# Fitting a nanobody to a phage head closure protein

A tyrosine, with its broad aromatic ring, stands out on one strand of the site explored here. Around it lie small alanines, greasy side chains and a scattering of charges. The target is a head closure protein from a phage, sourced from an unclassified Phyllobacterium, and the sequence may cover just one domain. The binder is a 113-residue nanobody.

Target sequence: MAAAIVDPGSLRHELVLENYAAIGDATGAIELRWTPVARFWGLVEPLATAVRLLGQSELSEATHRVTLRMRRGIVRGMRLRRRGRIYEILSVQELDETGRHLVCQLREETA

Starting nanobody: DVQLVESGGGLVQPGGSLRLSCAASESIANMNLPAWYRQGPGEQRELVAVIFEGGSEAYADSVKGRFTISRDNAKNMVYLLMSNLRPEDTAVYYCNRGRYPPWGQGTQVTVSS

In silico complex, binder last:
Amino acid sequence: MAAAIVDPGSLRHELVLENYAAIGDATGAIELRWTPVARFWGLVEPLATAVRLLGQSELSEATHRVTLRMRRGIVRGMRLRRRGRIYEILSVQELDETGRHLVCQLREETA
Amino acid sequence: DVQLVESGGGLVQPGGSLRLSCAASESIANMNLPAWYRQGPGEQRELVAVIFEGGSEAYADSVKGRFTISRDNAKNMVYLLMSNLRPEDTAVYYCNRGRYPPWGQGTQVTVSS
């Protein structure tokens, strides 16, 4: 199995990782709101062909992938924001056996 | 899509306890934001409790200290343990993940004096 090589300089897209957070209001009620939880650099690439993700309930198609340095706290169901674009995270996997990078499959949300 | 089915509701006296159950059709180990909501008569549906990644929990002020949300990944279950119930807790309770749009039928909890 060949290890993939990632040039650190190629990870040039600034990304904001968002998740829901519980936000209280003045009445003591809570609501869920997308909240930034991390910022990092990665490489977002469009996929030439839609990828069918097994085990995702309905038919899911990834439109992009992102490669980034290894980090914890990224899970399916969070989202990435890049400027005005939003990507749902469909899967999170290590790039290879070295454990230095992650690859996430993404679906871009359309307006 | 994960299907979520609520159960465990019923009629209970004030001060009583109930445990609501939410059965998931798929593994919940990677489910984002297991949550319970409720809707009382004539009211809007409100978030009651949620589990965040890492296991921290959040509760509406009206139920803090009385309700406990939990999950059992091996059984694909999410629970809401309700104690010291009050008449104002009467509602249909729904489980959901934080942004899952389809709602189930819910389970009715009635607290009557």

All structures and binding outcomes here were computed, and none was measured. Residues are numbered sequentially along each chain, without an antibody numbering scheme. A script chose the swaps, and each variant was built from and compared with the best design so far, called the working design.

## 1. R99Y

R99Y, in CDR3, was predicted to be damaging. The binder's Arg99 had rested against the target's Tyr20 and formed salt bridges with its Glu88 and Glu109. Tyrosine is uncharged, so losing that pairing with nothing to replace it is a plausible cause. The variant could not be placed reliably on the target, leaving its own contacts unknown.

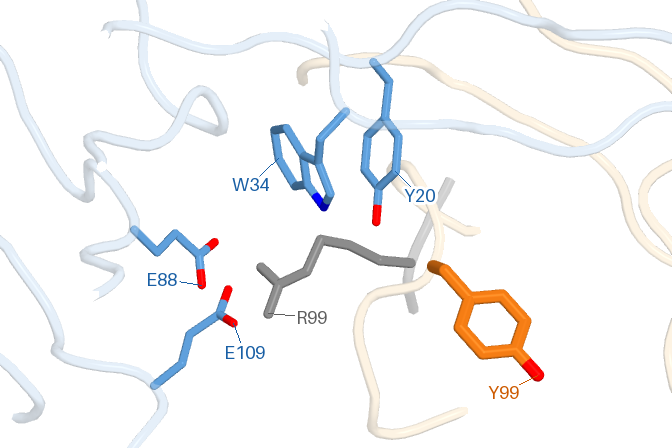
R99Y near the target's Tyr20, Glu88 and Glu109, with the old side chain in gray, the new one in orange and target residues in blue. Each close-up shows one of several predicted models, with close polar atoms joined by dashes; some don't hold up in repeat predictions, and the text doesn't count them.

## 2. L33Y/R99L

The pair L33Y/R99L was also predicted to be damaging. Leu33, in CDR1, had lain against the target's Tyr20. This variant put a bulkier ring there and again removed the charge at binder position 99. Either could have hurt, and there was no dependable model to distinguish them.

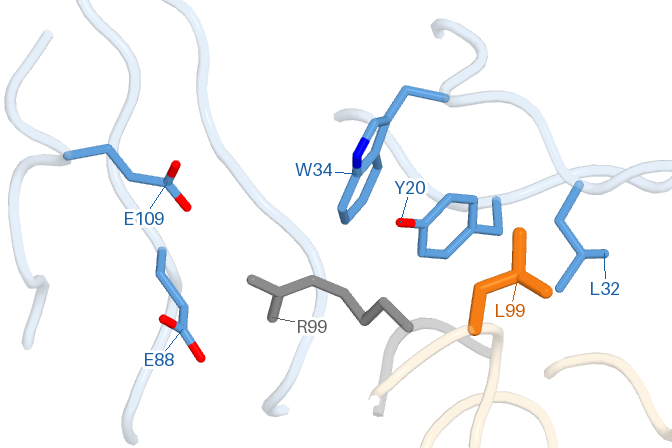
R99L, with the variant overlaid on the earlier design's pose, near the target's Tyr20, Leu32, Glu88 and Glu109.

## 3. Y59D

For Y59D, the prediction was damaging. Tyr59, in CDR2, had only grazed the target's Ile30. A short, charged aspartate is a poor neighbor for isoleucine, and the ring may also have supported the nanobody's own structure. With the new pose uncertain, both explanations remain guesses.

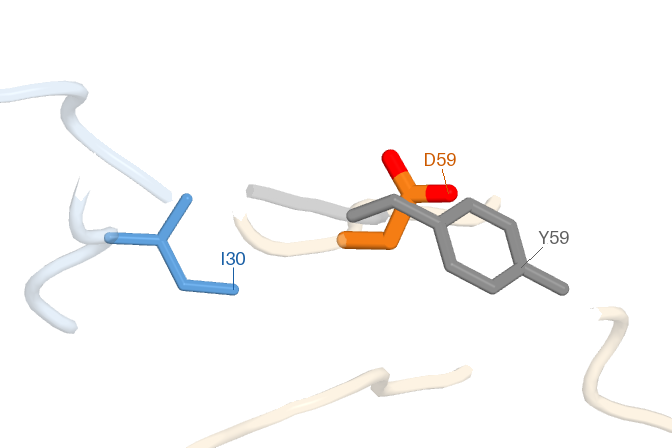
Y59D beside the target's Ile30.

## 4. N32Q/V50M/Y59W

Together, N32Q/V50M/Y59W were predicted to be damaging. The binder's Asn32 had hydrogen-bonded to the target's Asn19 and the backbone of its Gly77, while Val50 and Tyr59 brushed the target's Leu32 and Ile30, respectively. Every replacement was larger, and glutamine's extra carbon could have pushed the amide out of position. No clear pose emerged to test that idea.

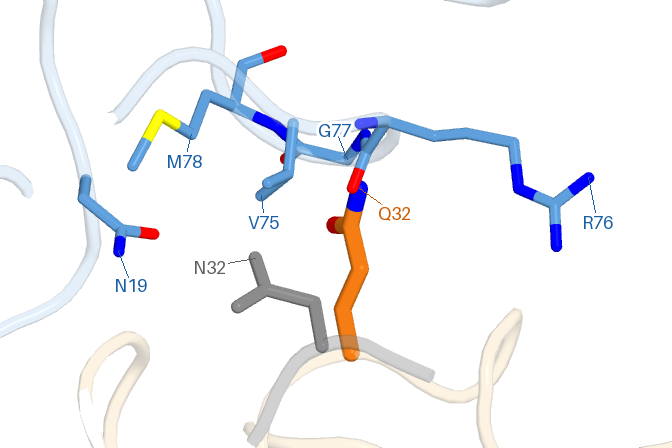
N32Q, with the variant superimposed on the earlier design's pose, near the target's Asn19, Arg76 and Gly77.

## 5. A58S/G98L

A58S/G98L was predicted to be tolerated, with no appreciable change, and was not kept. Both binder positions had been marginal, with Ala58 skimming the target's Ala22 and Ile30, and Gly98 its Tyr20 and Leu32. Such light contacts may leave room for substitution, although the variant's placement was doubtful.

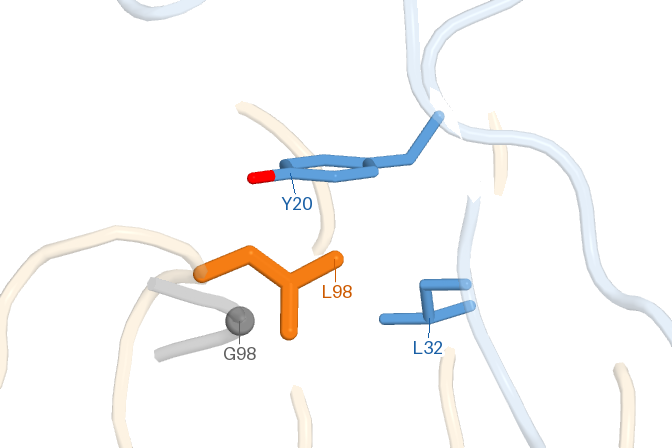
G98L near the target's Tyr20 and Leu32.

## 6. L33F/G98L

Combining L33F/G98L gave a variant predicted to be damaging. Since Leu98 had just been tolerated in other company, suspicion falls on the rigid phenylalanine, which may fit less well than Leu33 beside the target's Tyr20. The two larger side chains could also have crowded each other. The modelled complex was too uncertain to say.

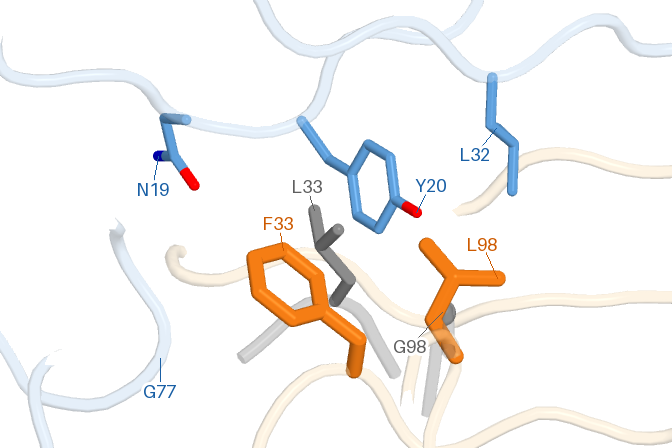
L33F and G98L near the target's Asn19, Tyr20 and Leu32.

## 7. Y59S/G98N

Y59S/G98N was predicted to be damaging as well. It removed the binder's ring near the target's Ile30 and added a polar amide near its Tyr20 and Leu32. Neither change obviously suits those largely nonpolar neighbors, but without a trustworthy pose the cause stayed open.

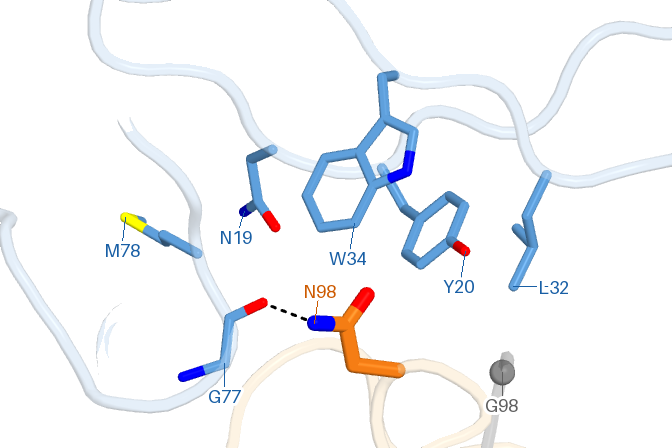
G98N near the target's Tyr20, Leu32 and Trp34.

## 8. L33E

On its own, L33E was predicted to be damaging. It replaced the leucine against the target's Tyr20 with a carboxylate, which is costly to bury without a partner. The new contacts could not be resolved, but this single swap suggests that binder position 33 prefers a nonpolar side chain.

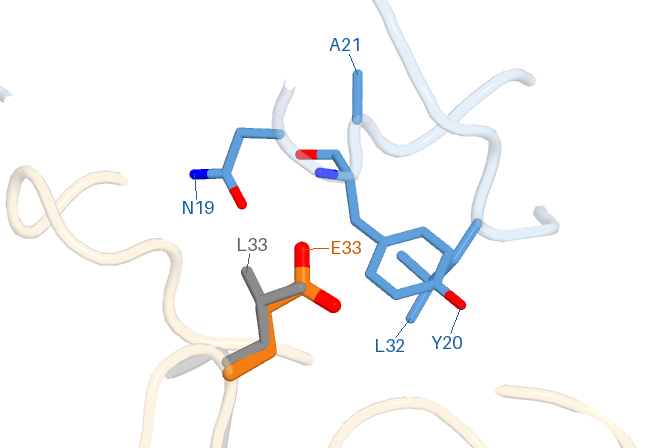
L33E, with the variant laid over the earlier design's pose, near the target's Tyr20, Ala21 and Leu32.

## 9. E53R/A58F

The CDR2 swaps E53R/A58F were predicted to be damaging. Glu53 had lightly touched the target's Val75, and Ala58 its Ala22 and Ile30. The variant reversed a charge and added considerable bulk, and it found no convincing position on the target. Those faint original contacts do not explain the loss.

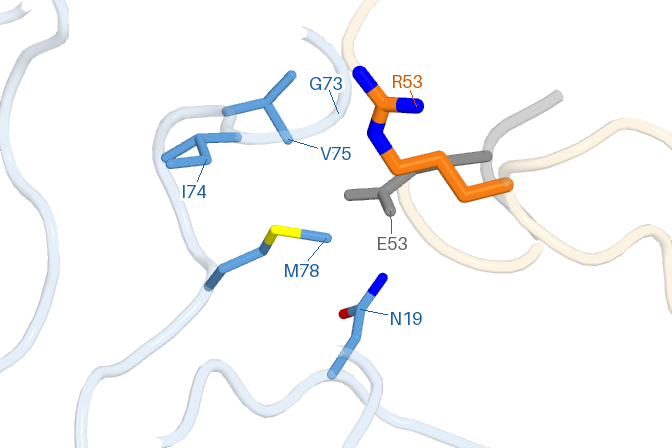
E53R near the target's Asn19, Val75 and Met78.

## 10. F52W

F52W was predicted to be strongly advantageous and became the working design. In CDR2, Phe52 had covered the target's Ala21 and Ala22. Tryptophan kept those contacts and added a hydrogen bond to the backbone of the target's Tyr20. Small alanines leave a strand accessible to a flat ring, and tryptophan carries an NH donor that phenylalanine lacks.

Elsewhere, the binder's Glu26 gained a salt bridge with the target's Arg76, while its Asn32 lost the bond to Gly77. The benefit may therefore have come partly from a wider resettling of the interface.

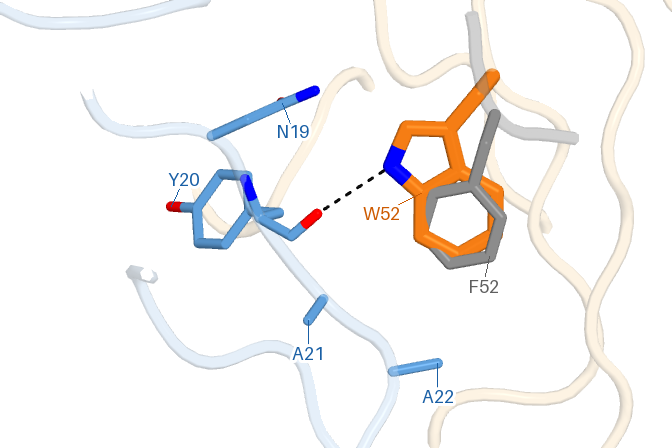
F52W beside the target's Tyr20, Ala21 and Ala22.

## 11. W52F/E57I

Against this new working design, W52F/E57I was predicted to be damaging. The restored phenylalanine still met the target's Ala21 and Ala22 and reached its Leu32, but the hydrogen bond to Tyr20 disappeared. The binder's Glu53 also slipped off the target's Val75. Position 57 made no lasting contact as either residue, so the lost interactions are the likelier cause in this setting, though neither swap was isolated.

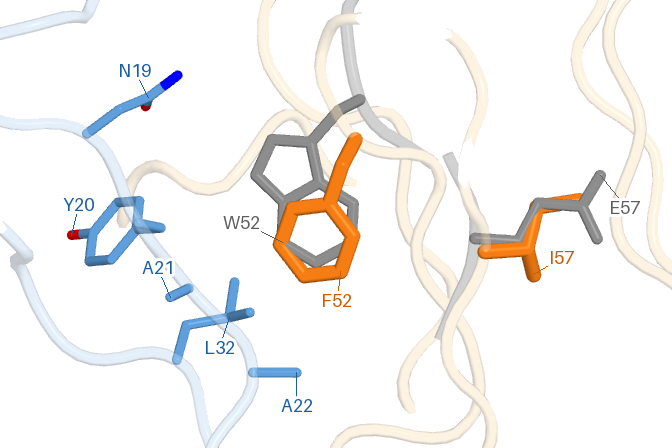
W52F, from the W52F/E57I variant, near the target's Tyr20, Ala21, Ala22 and Leu32.

## 12. W52F/A58S

W52F/A58S was predicted to be severely damaging. It gave up the tryptophan's bond to the target's Tyr20 backbone and placed a hydroxyl near its Ala22 and Ile30. This largely returned the binder to its starting sequence, which probably accounts for much of the drop. No reliable pose showed what serine contributed.

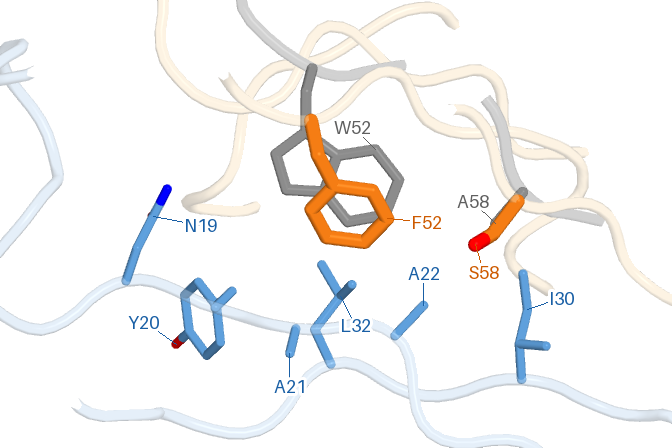
W52F and A58S near the target's Tyr20, Ala21, Ala22 and Ile30.

## 13. N30Y/L33M

In CDR1, N30Y/L33M was predicted to be damaging. The binder's Asn30 had shared a backbone-to-backbone hydrogen bond with the target's Arg76, whereas Tyr30 only glanced off that residue. Met33 kept the contact with the target's Tyr20 and extended to its Leu32. The lost bond is the more evident suspect, since a new side chain can shift a loop enough to break a backbone interaction.

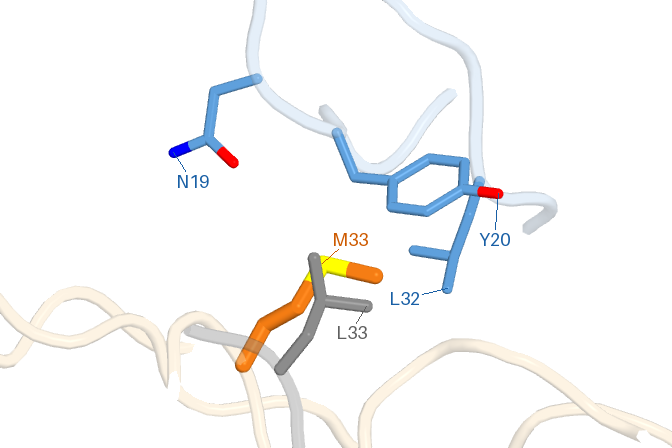
L33M near the target's Asn19, Tyr20 and Leu32.

## 14. M31W/R97T

The prediction for M31W/R97T was again damaging. The binder's Met31 had brushed the target's Arg76, and its Arg97 had formed a salt bridge with Glu88. Neither replacement kept steady contact. The binder's Asn30 settled against Arg76, but Glu26 lost its salt bridge there. Weaker charge pairing in both places probably outweighed the added packing.

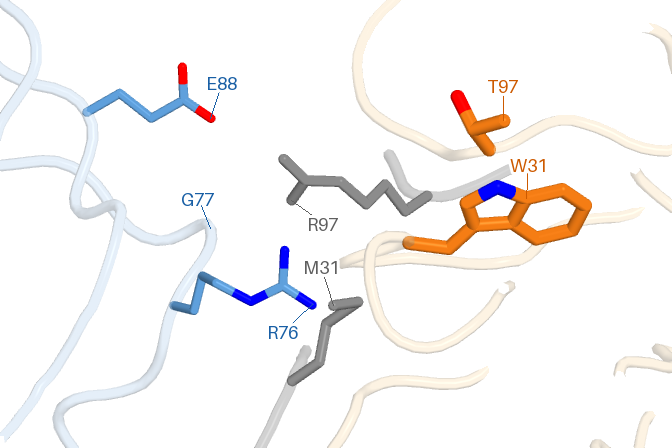
R97T and M31W near the target's Arg76, Gly77 and Glu88.

## 15. M31L/R99P/P101R

M31L/R99P/P101R was predicted to be advantageous, and all three swaps entered the working design. Leu31 sat more firmly against the target's Arg76 than methionine had. Arg99 had by now been reduced to a light touch on the target's Tyr20, and proline made closer contact, as its ring often does with aromatics.

The binder's Pro101 had made no consistent contact, but Arg101 formed a salt bridge with the target's Glu88, despite lying near the similarly charged Arg107. CDR3 thus traded a loosely engaged arginine for a paired one. Any of these changes could have contributed.

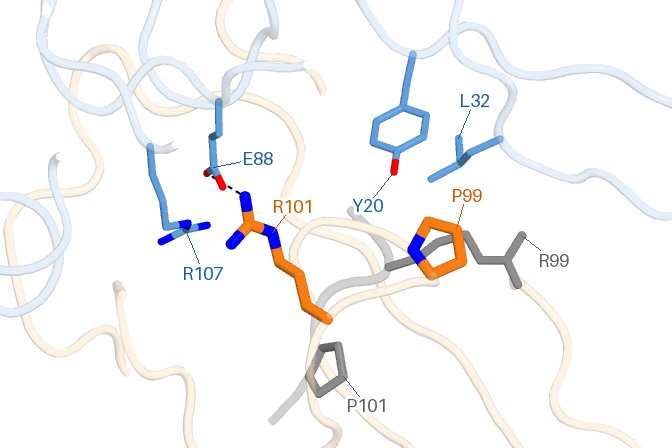
R99P and P101R near the target's Tyr20, Leu32, Glu88 and Arg107.

## 16. W52F/E53G/E57I

W52F/E53G/E57I was predicted to be highly damaging. Phe52 touched the target's Tyr20, Ala21, Ala22 and Leu32 but lacked tryptophan's hydrogen bond. Glycine erased Glu53's contact with the target's Val75, and position 57 remained unengaged.

The losses spread to CDR1, where Ser27 and Asn30 lost hydrogen bonds to the target's Arg76 and Leu31 drew away from it. The CDR2 swaps may have shifted how the whole nanobody sat.

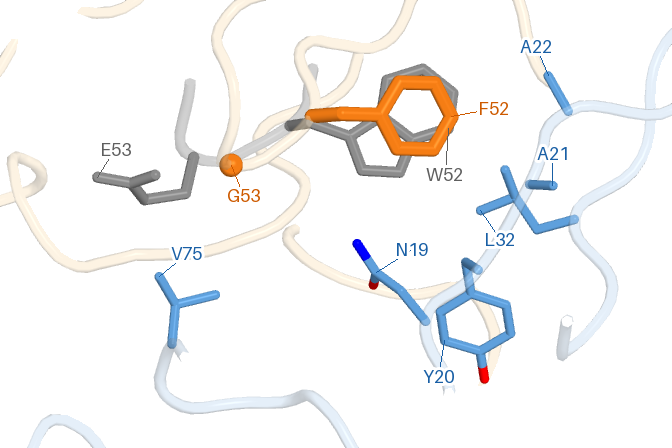
W52F and E53G near the target's Tyr20, Ala21, Ala22 and Val75.

## 17. E53G/E57I/A58S

With E53G/E57I/A58S, the predicted effect was also severely damaging, even though Trp52 remained. The binder again lost the side chain that had leaned on the target's Val75, and glycine may have loosened CDR2. The pose was unreliable, and because this variant shared both E53G and E57I with the previous one, neither can be blamed alone.

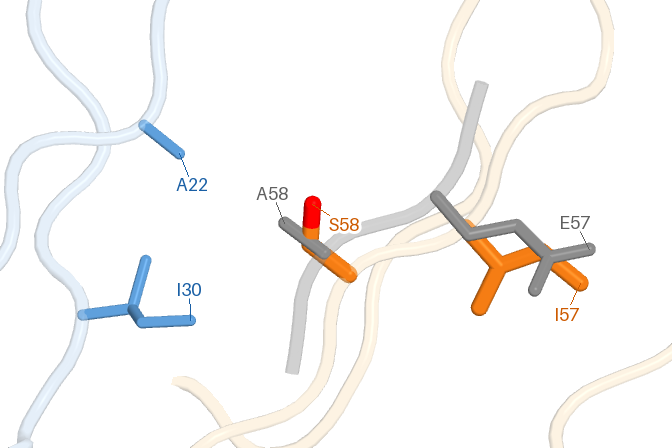
A58S and E57I near the target's Ala22 and Ile30.

## 18. P34I/W52F

P34I/W52F was predicted to be strongly advantageous and became the working design. Binder position 34 made no steady target contact before or after. Phe52 gave up the backbone hydrogen bond and lay against the target's Tyr20 and Ala21, while the binder's Asn32 regained its bond to the backbone of Gly77.

There were costs too. The binder's Ser27 lost its bond to the target's Arg76, Asn32 left Val75, and Arg97 exchanged its salt bridge with Glu88 for a place near the positive Arg76.

These contacts do not readily explain so large a gain. Replacing proline frees the backbone and restores an NH, so Ile34 may have let CDR1 adopt a better shape, although it was never tried alone. Tryptophan's advantage at position 52 evidently depended on its surroundings.

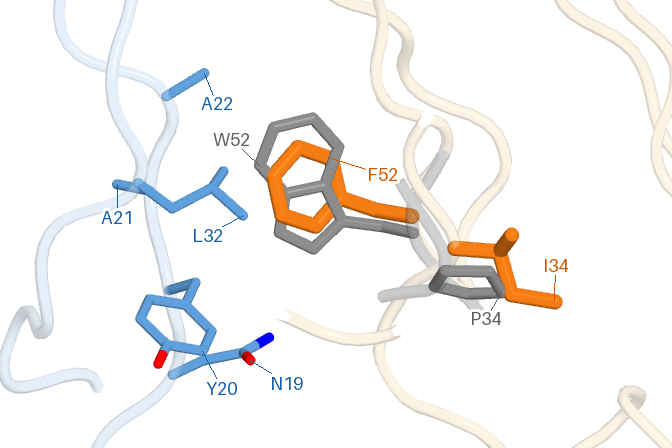
W52F and P34I near the target's Asn19, Tyr20, Ala21 and Leu32.

## 19. N32Y

N32Y was predicted to be damaging. The binder's Asn32 had hydrogen-bonded to the target's Asn19 and the backbones of Arg76 and Gly77. Tyrosine kept the bonds to Asn19 and Arg76, traded the one to Gly77 for the Tyr20 backbone, and spread across the target's Asn19, Tyr20, Val75, Gly77 and Met78.

The binder's Arg97 recovered its salt bridge with Glu88, but Phe52 lost its hold on the target's Tyr20 and Ala21. The bulky ring seems to have won its contacts at a neighbor's expense, so the swap was not kept.

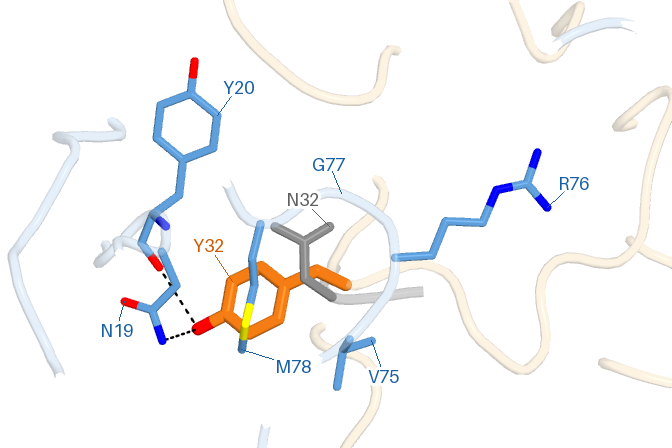
N32Y among the target's Asn19, Tyr20, Val75, Arg76, Gly77 and Met78.

## What this target wants from a binder

The best design came from variant 18 and carried M31L/P34I/R99P/P101R, with position 52 back at its original phenylalanine. It was predicted to bind far better than the start, with a confidently modelled interface.

Final nanobody: DVQLVESGGGLVQPGGSLRLSCAASESIANLNLIAWYRQGPGEQRELVAVIFEGGSEAYADSVKGRFTISRDNAKNMVYLLMSNLRPEDTAVYYCNRGPYRPWGQGTQVTVSS

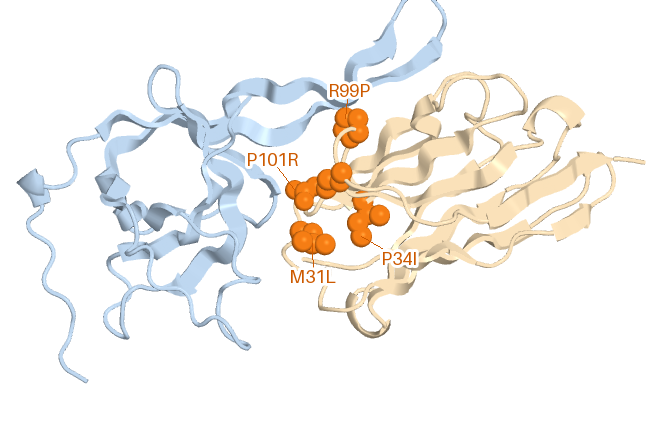
The final complex, with the target in pale blue, the binder in pale orange and side chains that differ from the start as orange spheres.

The predictions favor nonpolar cover for the target's Tyr20 and Leu32, supplied by the binder's Leu33 and Pro99, with Val50 also meeting Leu32. They favor an aromatic at binder position 52, over Tyr20 and Ala21. Tryptophan did better there in the starting sequence, and phenylalanine served in the final one, alongside Ile34. From the framework, Leu47 lay along the target's Ile30, Glu31 and Leu32, and Asp61 made a backbone bond with its Gly28, though neither was varied.

Around the target's Val75, Arg76 and Gly77, the models favor a compact amide at binder position 32 and a CDR1 shape that preserves Asn30's backbone bond. Leu31 and the acidic Glu26 engaged Arg76, and Glu53 rested on Val75. The target's Glu88 appears to want a positive partner, finally provided by Arg101.

The predictions argue against a negative charge at binder position 33, a longer or bulkier residue at 32, and replacing Tyr59. With less certainty, because those swaps came in groups, they also disfavor rings at 30, 31 and 33, and glycine at 53 together with isoleucine at 57.